Engineer: This site on an HNH endonuclease from Hyphomicrobiales mixes aromatic rings with charges of both signs, so a nanobody must cover greasy surface while satisfying polar neighbours.

The target is: MPKLRRLRDDAYNRQDGHCWYCGRLMSPADGIDSSRCTAEHLLPQCEGGKDKRDNVVAACWLCNSRRHRRKVPLSPEAYYIHVRALIAEGRWHVRCWMPDRILS

The starting nanobody is: QVQLVESGGGLVQAGGSLRLSCGASGTTSGIRRMGWYRQASGKQRELVASIFSDGTTNYADSVKGRFTISRDNAKNTVYLQMNSLKPEDTAVYYCKALQTVSYSYLDYWGQGTQVTVSS

In silico complex, binder last:
Amino acid sequence: MPKLRRLRDDAYNRQDGHCWYCGRLMSPADGIDSSRCTAEHLLPQCEGGKDKRDNVVAACWLCNSRRHRRKVPLSPEAYYIHVRALIAEGRWHVRCWMPDRILS
Amino acid sequence: QVQLVESGGGLVQAGGSLRLSCGASGTTSGIRRMGWYRQASGKQRELVASIFSDGTTNYADSVKGRFTISRDNAKNTVYLQMNSLKPEDTAVYYCKALQTVSYSYLDYWGQGTQVTVSS
Repeated sequence: MPKLRRLRDDAYNRQDGHCWYCGRLMSPADGIDSSRCTAEHLLPQCEGGKDKRDNVVAACWLCNSRRHRRKVPLSPEAYYIHVRALIAEGRWHVRCWMPDRILS
Repeated sequence: QVQLVESGGGLVQAGGSLRLSCGASGTTSGIRRMGWYRQASGKQRELVASIFSDGTTNYADSVKGRFTISRDNAKNTVYLQMNSLKPEDTAVYYCKALQTVSYSYLDYWGQGTQVTVSS
């Protein structure tokens, strides 16, 4: 039972199931879809980030993967602003299997 | 570092309205999400409504259409306007804030304010 899994689940609960970046409801971590819950290191492990409660948020796989695929990394703050700006423009495709958000 | 103070609770008749306030003080930069939670006697604490720093809101199904969360950007204050109150809304209401500062993820809770809805 890895420590990181417990940190992810704790962060998920602290966020009421919503992704820290895009804000959509996440699907279970043991699924395969892009909305599934993952452990997101605010300071990446390769930059000295630790597996600690204050460094691990819950983020959907899409947001986590896209942040760490960037050629030039963004800070968590800058990445949050980036993601929310793209959502406002309709350019961030987050799959949500149980959407509470109706466009009505 | 961040202190949350709730106010506006009280006793109200069914069908009435209350407005809760939660003021955040201290080092409030980096607060990303604030929300209202409630805990009825003998039950687990549940999310009622939340608001992200960009104004995006979420509501529990049981309060949609009756409750409205809003934020005063200038005061670091969130409000919960509660209309058409029912006895089932009786609970202690807690404010919560989620913050990130310098790669550190922190959460804070208020002390809670009692809301009692009588028949």

Analyst: Every structure and binding outcome here comes from computation, not experiment. Numbering is sequential along each chain, without an antibody scheme.

Engineer: The binder's Arg33, in CDR1, forms a salt bridge with target Asp16, and Ser53, in CDR2, hydrogen-bonds to target Tyr80. What do Arg33→Phe and Ser53→Arg do together?

Analyst: Computed binding goes down sharply. The new arginine pairs with target Glu77 and lies against Tyr80, but Phe33 only grazes Asp16. Losing that salt bridge probably contributes, though the edits are not separated here.

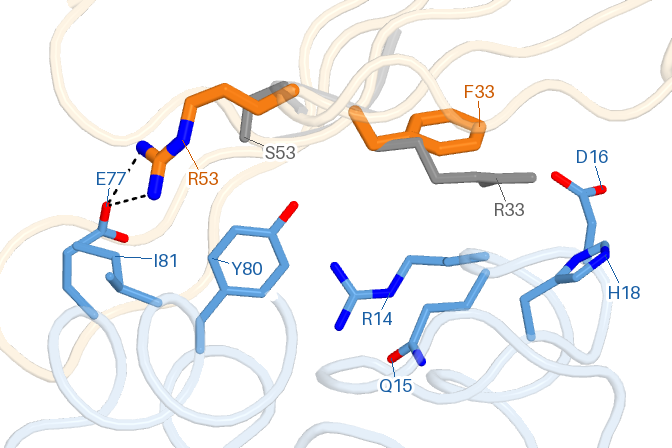
Arg33→Phe and Ser53→Arg near target Asp16, Glu77 and Tyr80, with old side chains gray, new ones orange and target residues blue. Each close-up shows one of several predicted models, with close polar atoms joined by dashes; the text counts only contacts that most of the models share.

Engineer: The binder's Asp54 pairs with target Arg84, and its Asp107, in CDR3, with target Arg14 and Arg53. What about Asp54→Glu with Asp107→Asn?

Analyst: They are predicted to impair binding severely. No reliable pose emerges, so blaming the charge removed at 107 is only a guess.

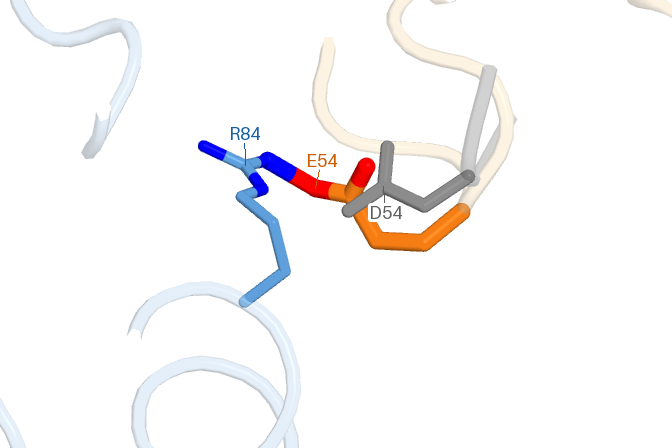
Asp54→Glu beside target Arg84.

Engineer: Ser104 in CDR3 just brushes target Leu42 and Asp54. How does Ser104→Tyr fare?

Analyst: Computed binding stays about level. Tyrosine makes the same glancing contacts, so its ring apparently finds little to cover.

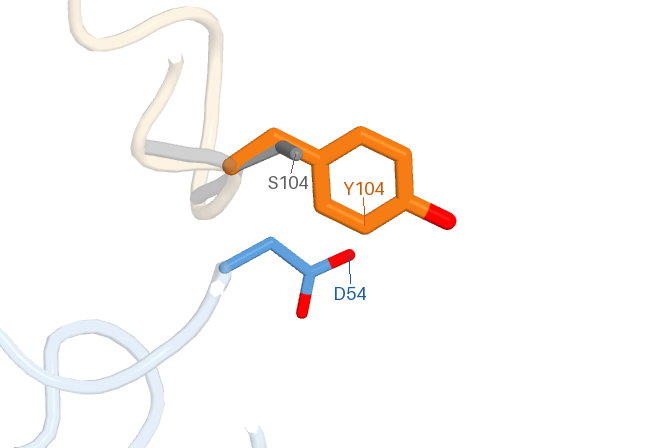
Ser104→Tyr beside target Asp54.

Engineer: And Thr100→Ser, where the CDR3 threonine rests on target Trp20?

Analyst: Predicted binding hardly moves. Serine keeps that contact and adds a hydrogen bond to target Glu77, which may merely replace bonds to water.

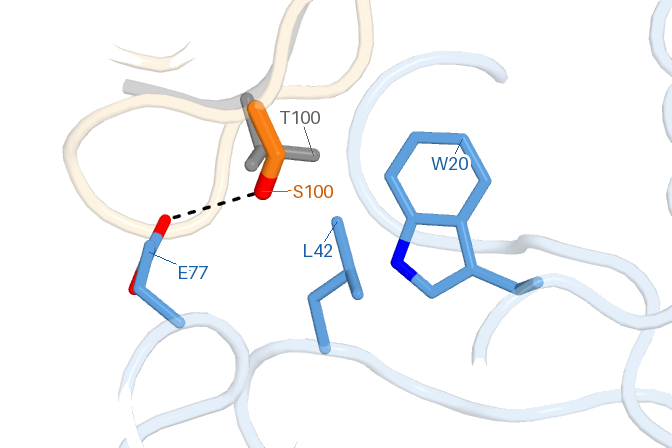
Thr100→Ser with target Trp20, Leu42 and Glu77.

Engineer: What does Ser53→Arg do alone, replacing the binder's hydrogen-bond partner for target Tyr80?

Analyst: Computed binding goes down. Arginine scarcely reaches Tyr80, and the lost bond seems to outweigh a new one from binder Arg32 to the backbone of target Trp20. The drop is smaller than with Arg33→Phe included, suggesting that Arg33 matters too.

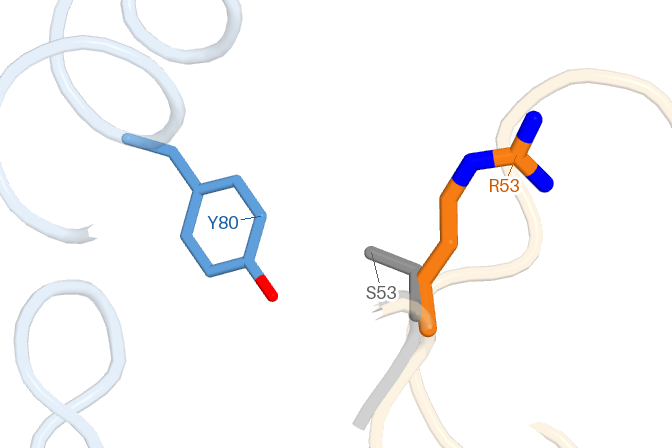
Ser53→Arg beside target Tyr80.

Engineer: Arg32 in CDR1 lies against target Trp20 and Tyr80. What follows from Arg32→Val?

Analyst: There is little predicted change. Valine touches both rings too, so this position seems to supply packing more than charge.

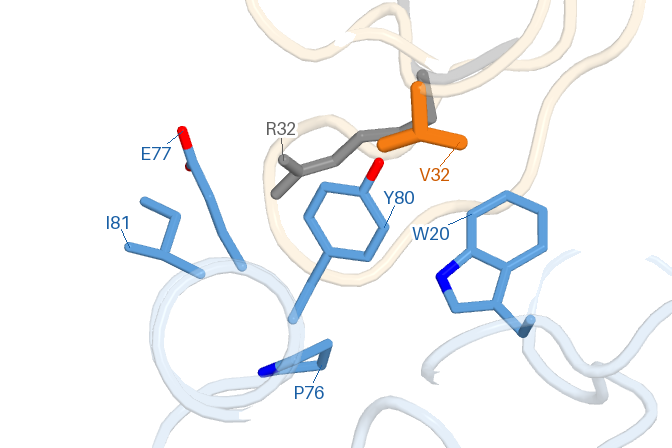
Arg32→Val near target Trp20 and Tyr80.

Engineer: In CDR2, Phe52 sits on target Gly23, while Ser53 bonds to Tyr80. What about Phe52→Arg plus Ser53→Asn?

Analyst: Computed binding goes down steeply, and the pose is too uncertain to read. Removing the ring may cost packing, but neither edit can be singled out.

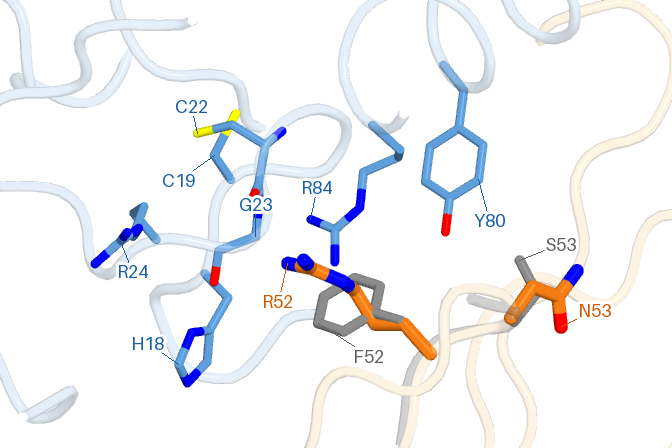
Phe52→Arg and Ser53→Asn laid onto the earlier pose, near target Gly23, Tyr80 and Arg84.

Engineer: Leu98 in CDR3 contacts target Gln15. How does Leu98→Arg compare?

Analyst: It comes out about even in predicted binding. Arginine hydrogen-bonds to the backbone of target Arg14, and the pose shifts. Binder Ser50 gains a bond to target His18 while Ser53 loses its bond to Tyr80, among other exchanges that plausibly cancel.

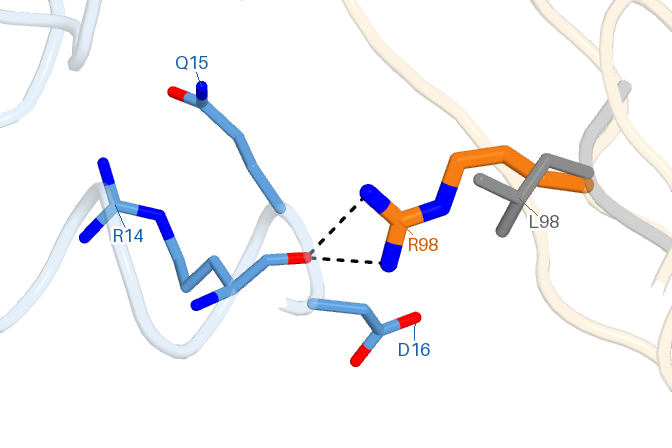
Leu98→Arg near target Arg14, Gln15 and Asp16, with the old binder laid onto the new pose.

Engineer: And Asp54→Gly, at the CDR2 residue that pairs with target Arg84?

Analyst: Computed binding holds roughly steady. Glycine bonds to Arg84 through its backbone, while binder Thr56 loses its bond there. Binder Arg33 gains contacts with target Gln15 and His18, perhaps helping to offset the missing salt bridge.

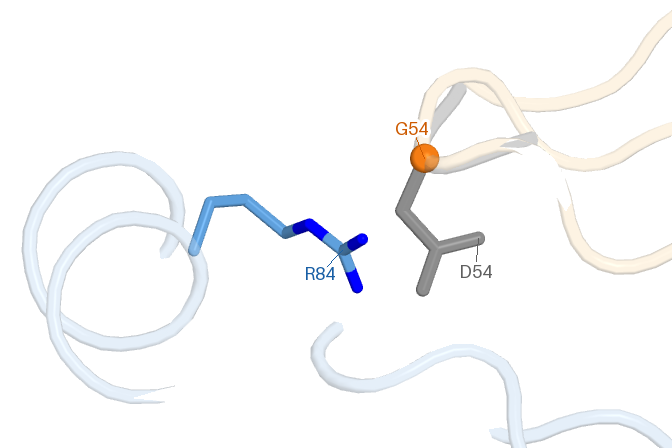
Asp54→Gly beside target Arg84, with the old binder laid onto the new pose.

Engineer: Tyr105 in CDR3 nestles among target Arg14, Gln15, Trp20, Asp54 and Val57, hydrogen-bonding to Gln15 and, backbone to backbone, to Asp54. What if Tyr105→Trp accompanies Arg33→Gly, at the partner of target Asp16?

Analyst: A large loss of binding is predicted, with no dependable pose. Tryptophan may crowd the niche and glycine cannot form the salt bridge, but their shares are unknown.

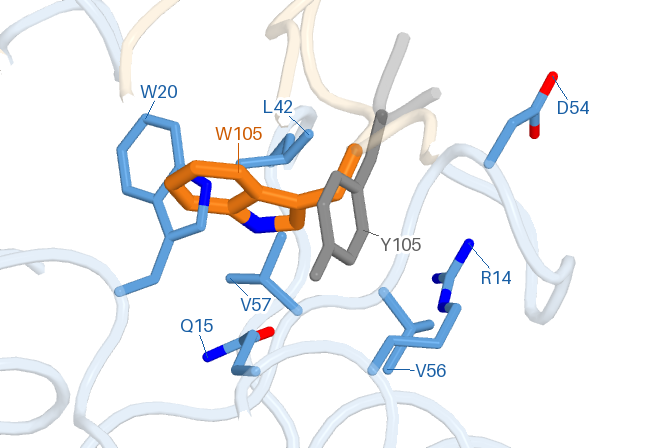
Tyr105→Trp laid onto the earlier pose, among target Arg14, Gln15, Trp20 and Asp54.

Engineer: Tyr103 in CDR3 covers target Leu42, Leu43 and Pro76, while Ser104 skims Leu42 and Asp54. What about Tyr103→Met with Ser104→Gly?

Analyst: Computed binding goes down a long way. Methionine leaves the hydrophobic patch and only brushes target Asp54, glycine keeps serine's faint contacts, and binder Leu98 and Tyr105 lose hold of target Gln15. Lost ring packing and a looser loop could both contribute.

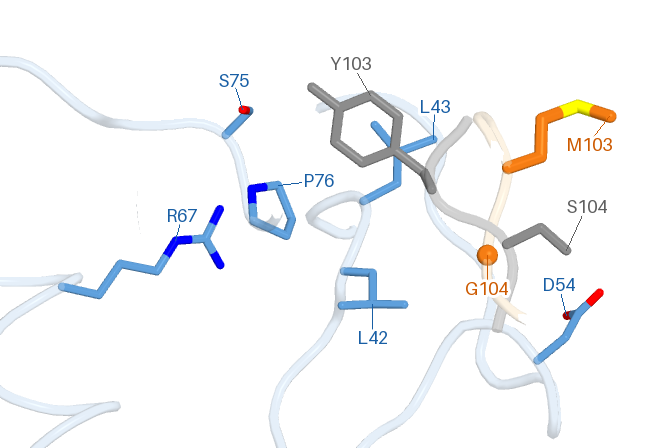
Tyr103→Met and Ser104→Gly near target Leu42, Leu43, Asp54 and Pro76.

Engineer: So the start remains the best design so far. What does Ser53→Asp do, where the binder's serine bonds to target Tyr80?

Analyst: It is predicted to improve binding and is carried forward. Aspartate keeps the hydrogen bond and also presses against Tyr80, which probably explains the gain.

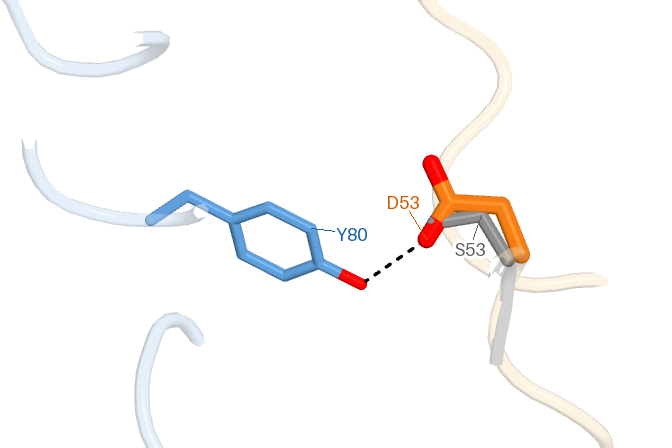
Ser53→Asp beside target Tyr80.

Engineer: With binder Asp53 now making both those contacts, what about Asp53→Ile?

Analyst: Computed binding goes down, so aspartate stays. Isoleucine touches target Tyr80 but cannot hydrogen-bond through its side chain, suggesting that packing alone is not enough.

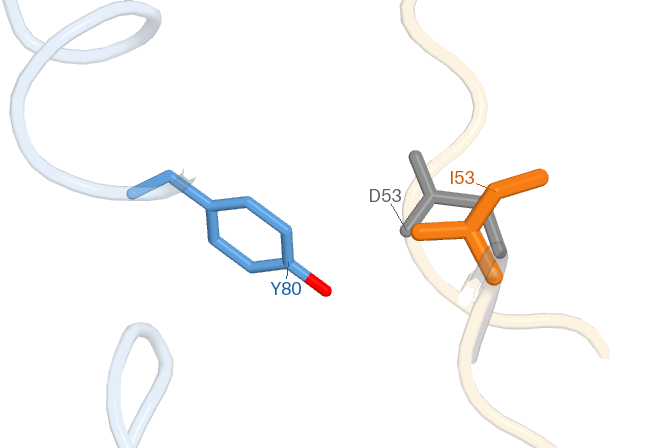
Asp53→Ile beside target Tyr80.

Engineer: Binder Thr100 still rests on target Trp20. How does Thr100→Arg fare?

Analyst: It is predicted to impair binding greatly. Arginine contacts target Trp20 and Leu42 and pairs with Glu77, but binder Tyr105 loses its hydrogen bond to target Gln15 and its packing against target Asp54. Since serine is tolerated, the added bulk may be unsettling the loop.

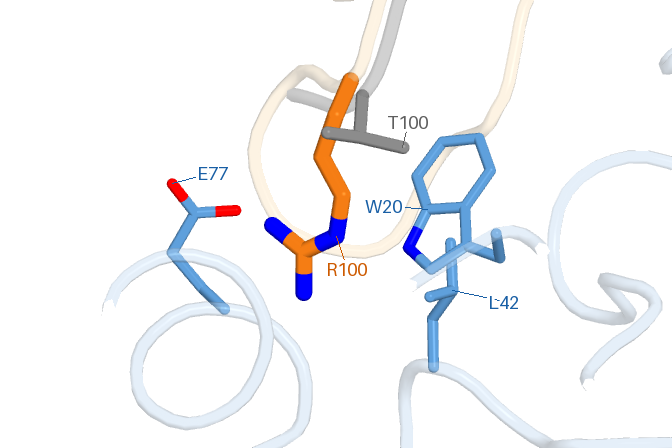
Thr100→Arg with target Trp20, Leu42 and Glu77.

Engineer: And Arg32→Tyr, where the binder meets target Trp20 and Tyr80?

Analyst: Computed binding is essentially unchanged, and arginine stays. Tyrosine meets the same rings, and binder Thr100 picks up target Leu42. As with valine, keeping the packing seems sufficient.

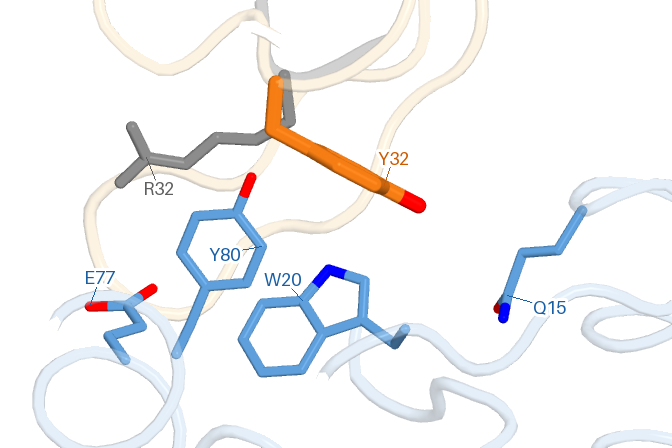
Arg32→Tyr near target Trp20 and Tyr80.

Engineer: In the best design so far, Phe52 touches target Gly23 and Arg84. What does Phe52→Trp do?

Analyst: Computed binding goes up, and the edit is kept. Tryptophan retains both contacts and reaches target Trp20 and Tyr80. Binder Asp54 also settles against Arg84, though Thr56 loses its hydrogen bond there. The broader ring likely fills this surface more completely.

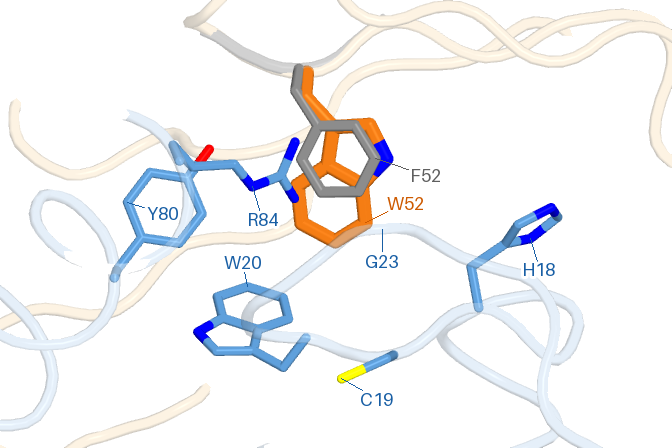
Phe52→Trp among target Trp20, Gly23, Tyr80 and Arg84.

Engineer: Binder Thr56 now hardly reaches target Arg84, and binder Leu98 lies on target Gln15 and Trp20. What about Thr56→Asp with Leu98→Asn?

Analyst: The pair is predicted to improve binding, and both are kept. Asp56 forms a salt bridge with Arg84, while Asn98 bonds to the backbone of target Arg14 and still touches Trp20. Binder Asp107 loses its salt bridge to target Arg53. The new polar contacts presumably outweigh that, but neither edit can take the credit alone.

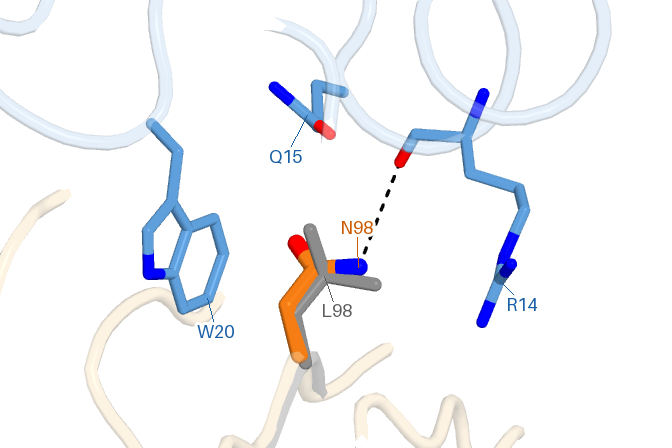
Leu98→Asn near target Arg14, Gln15 and Trp20.

Engineer: Which design is best overall?

Analyst: The one carrying Phe52→Trp, Ser53→Asp, Thr56→Asp and Leu98→Asn. Its computed binding is far above the start's, and its interface is confidently predicted.

Its sequence is: QVQLVESGGGLVQAGGSLRLSCGASGTTSGIRRMGWYRQASGKQRELVASIWDDGDTNYADSVKGRFTISRDNAKNTVYLQMNSLKPEDTAVYYCKANQTVSYSYLDYWGQGTQVTVSS

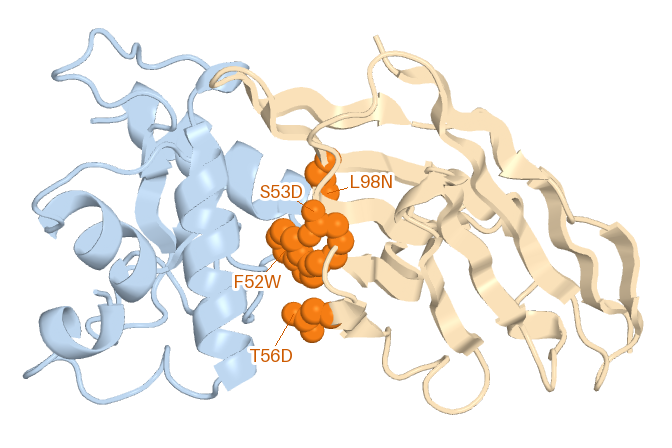
The whole final complex, with the target pale blue, the binder pale orange and side chains that differ from the start as orange spheres.

Engineer: What does this target want from a binder?

Analyst: In CDR2, the predictions favor a broad aromatic at 52, a short hydrogen-bonding side chain at 53 for target Tyr80, and acidic groups near target Arg84, although binder position 54 tolerates glycine.

In CDR3, they favor keeping Tyr103 on the hydrophobic patch and Tyr105 in its niche, with a small residue at 100, and Asn98 and Asp107 facing target Arg14. In CDR1, they favor Arg33 opposite target Asp16. Except at 100, those preferences rest on paired edits and are less certain. Binder positions 32 and 104 look permissive.

They argue against giving up the hydrogen bond at 53 for mere bulk, or placing arginine at 53 or 100. A new salt bridge to target Glu77 does not appear to repay the loss of established contacts elsewhere.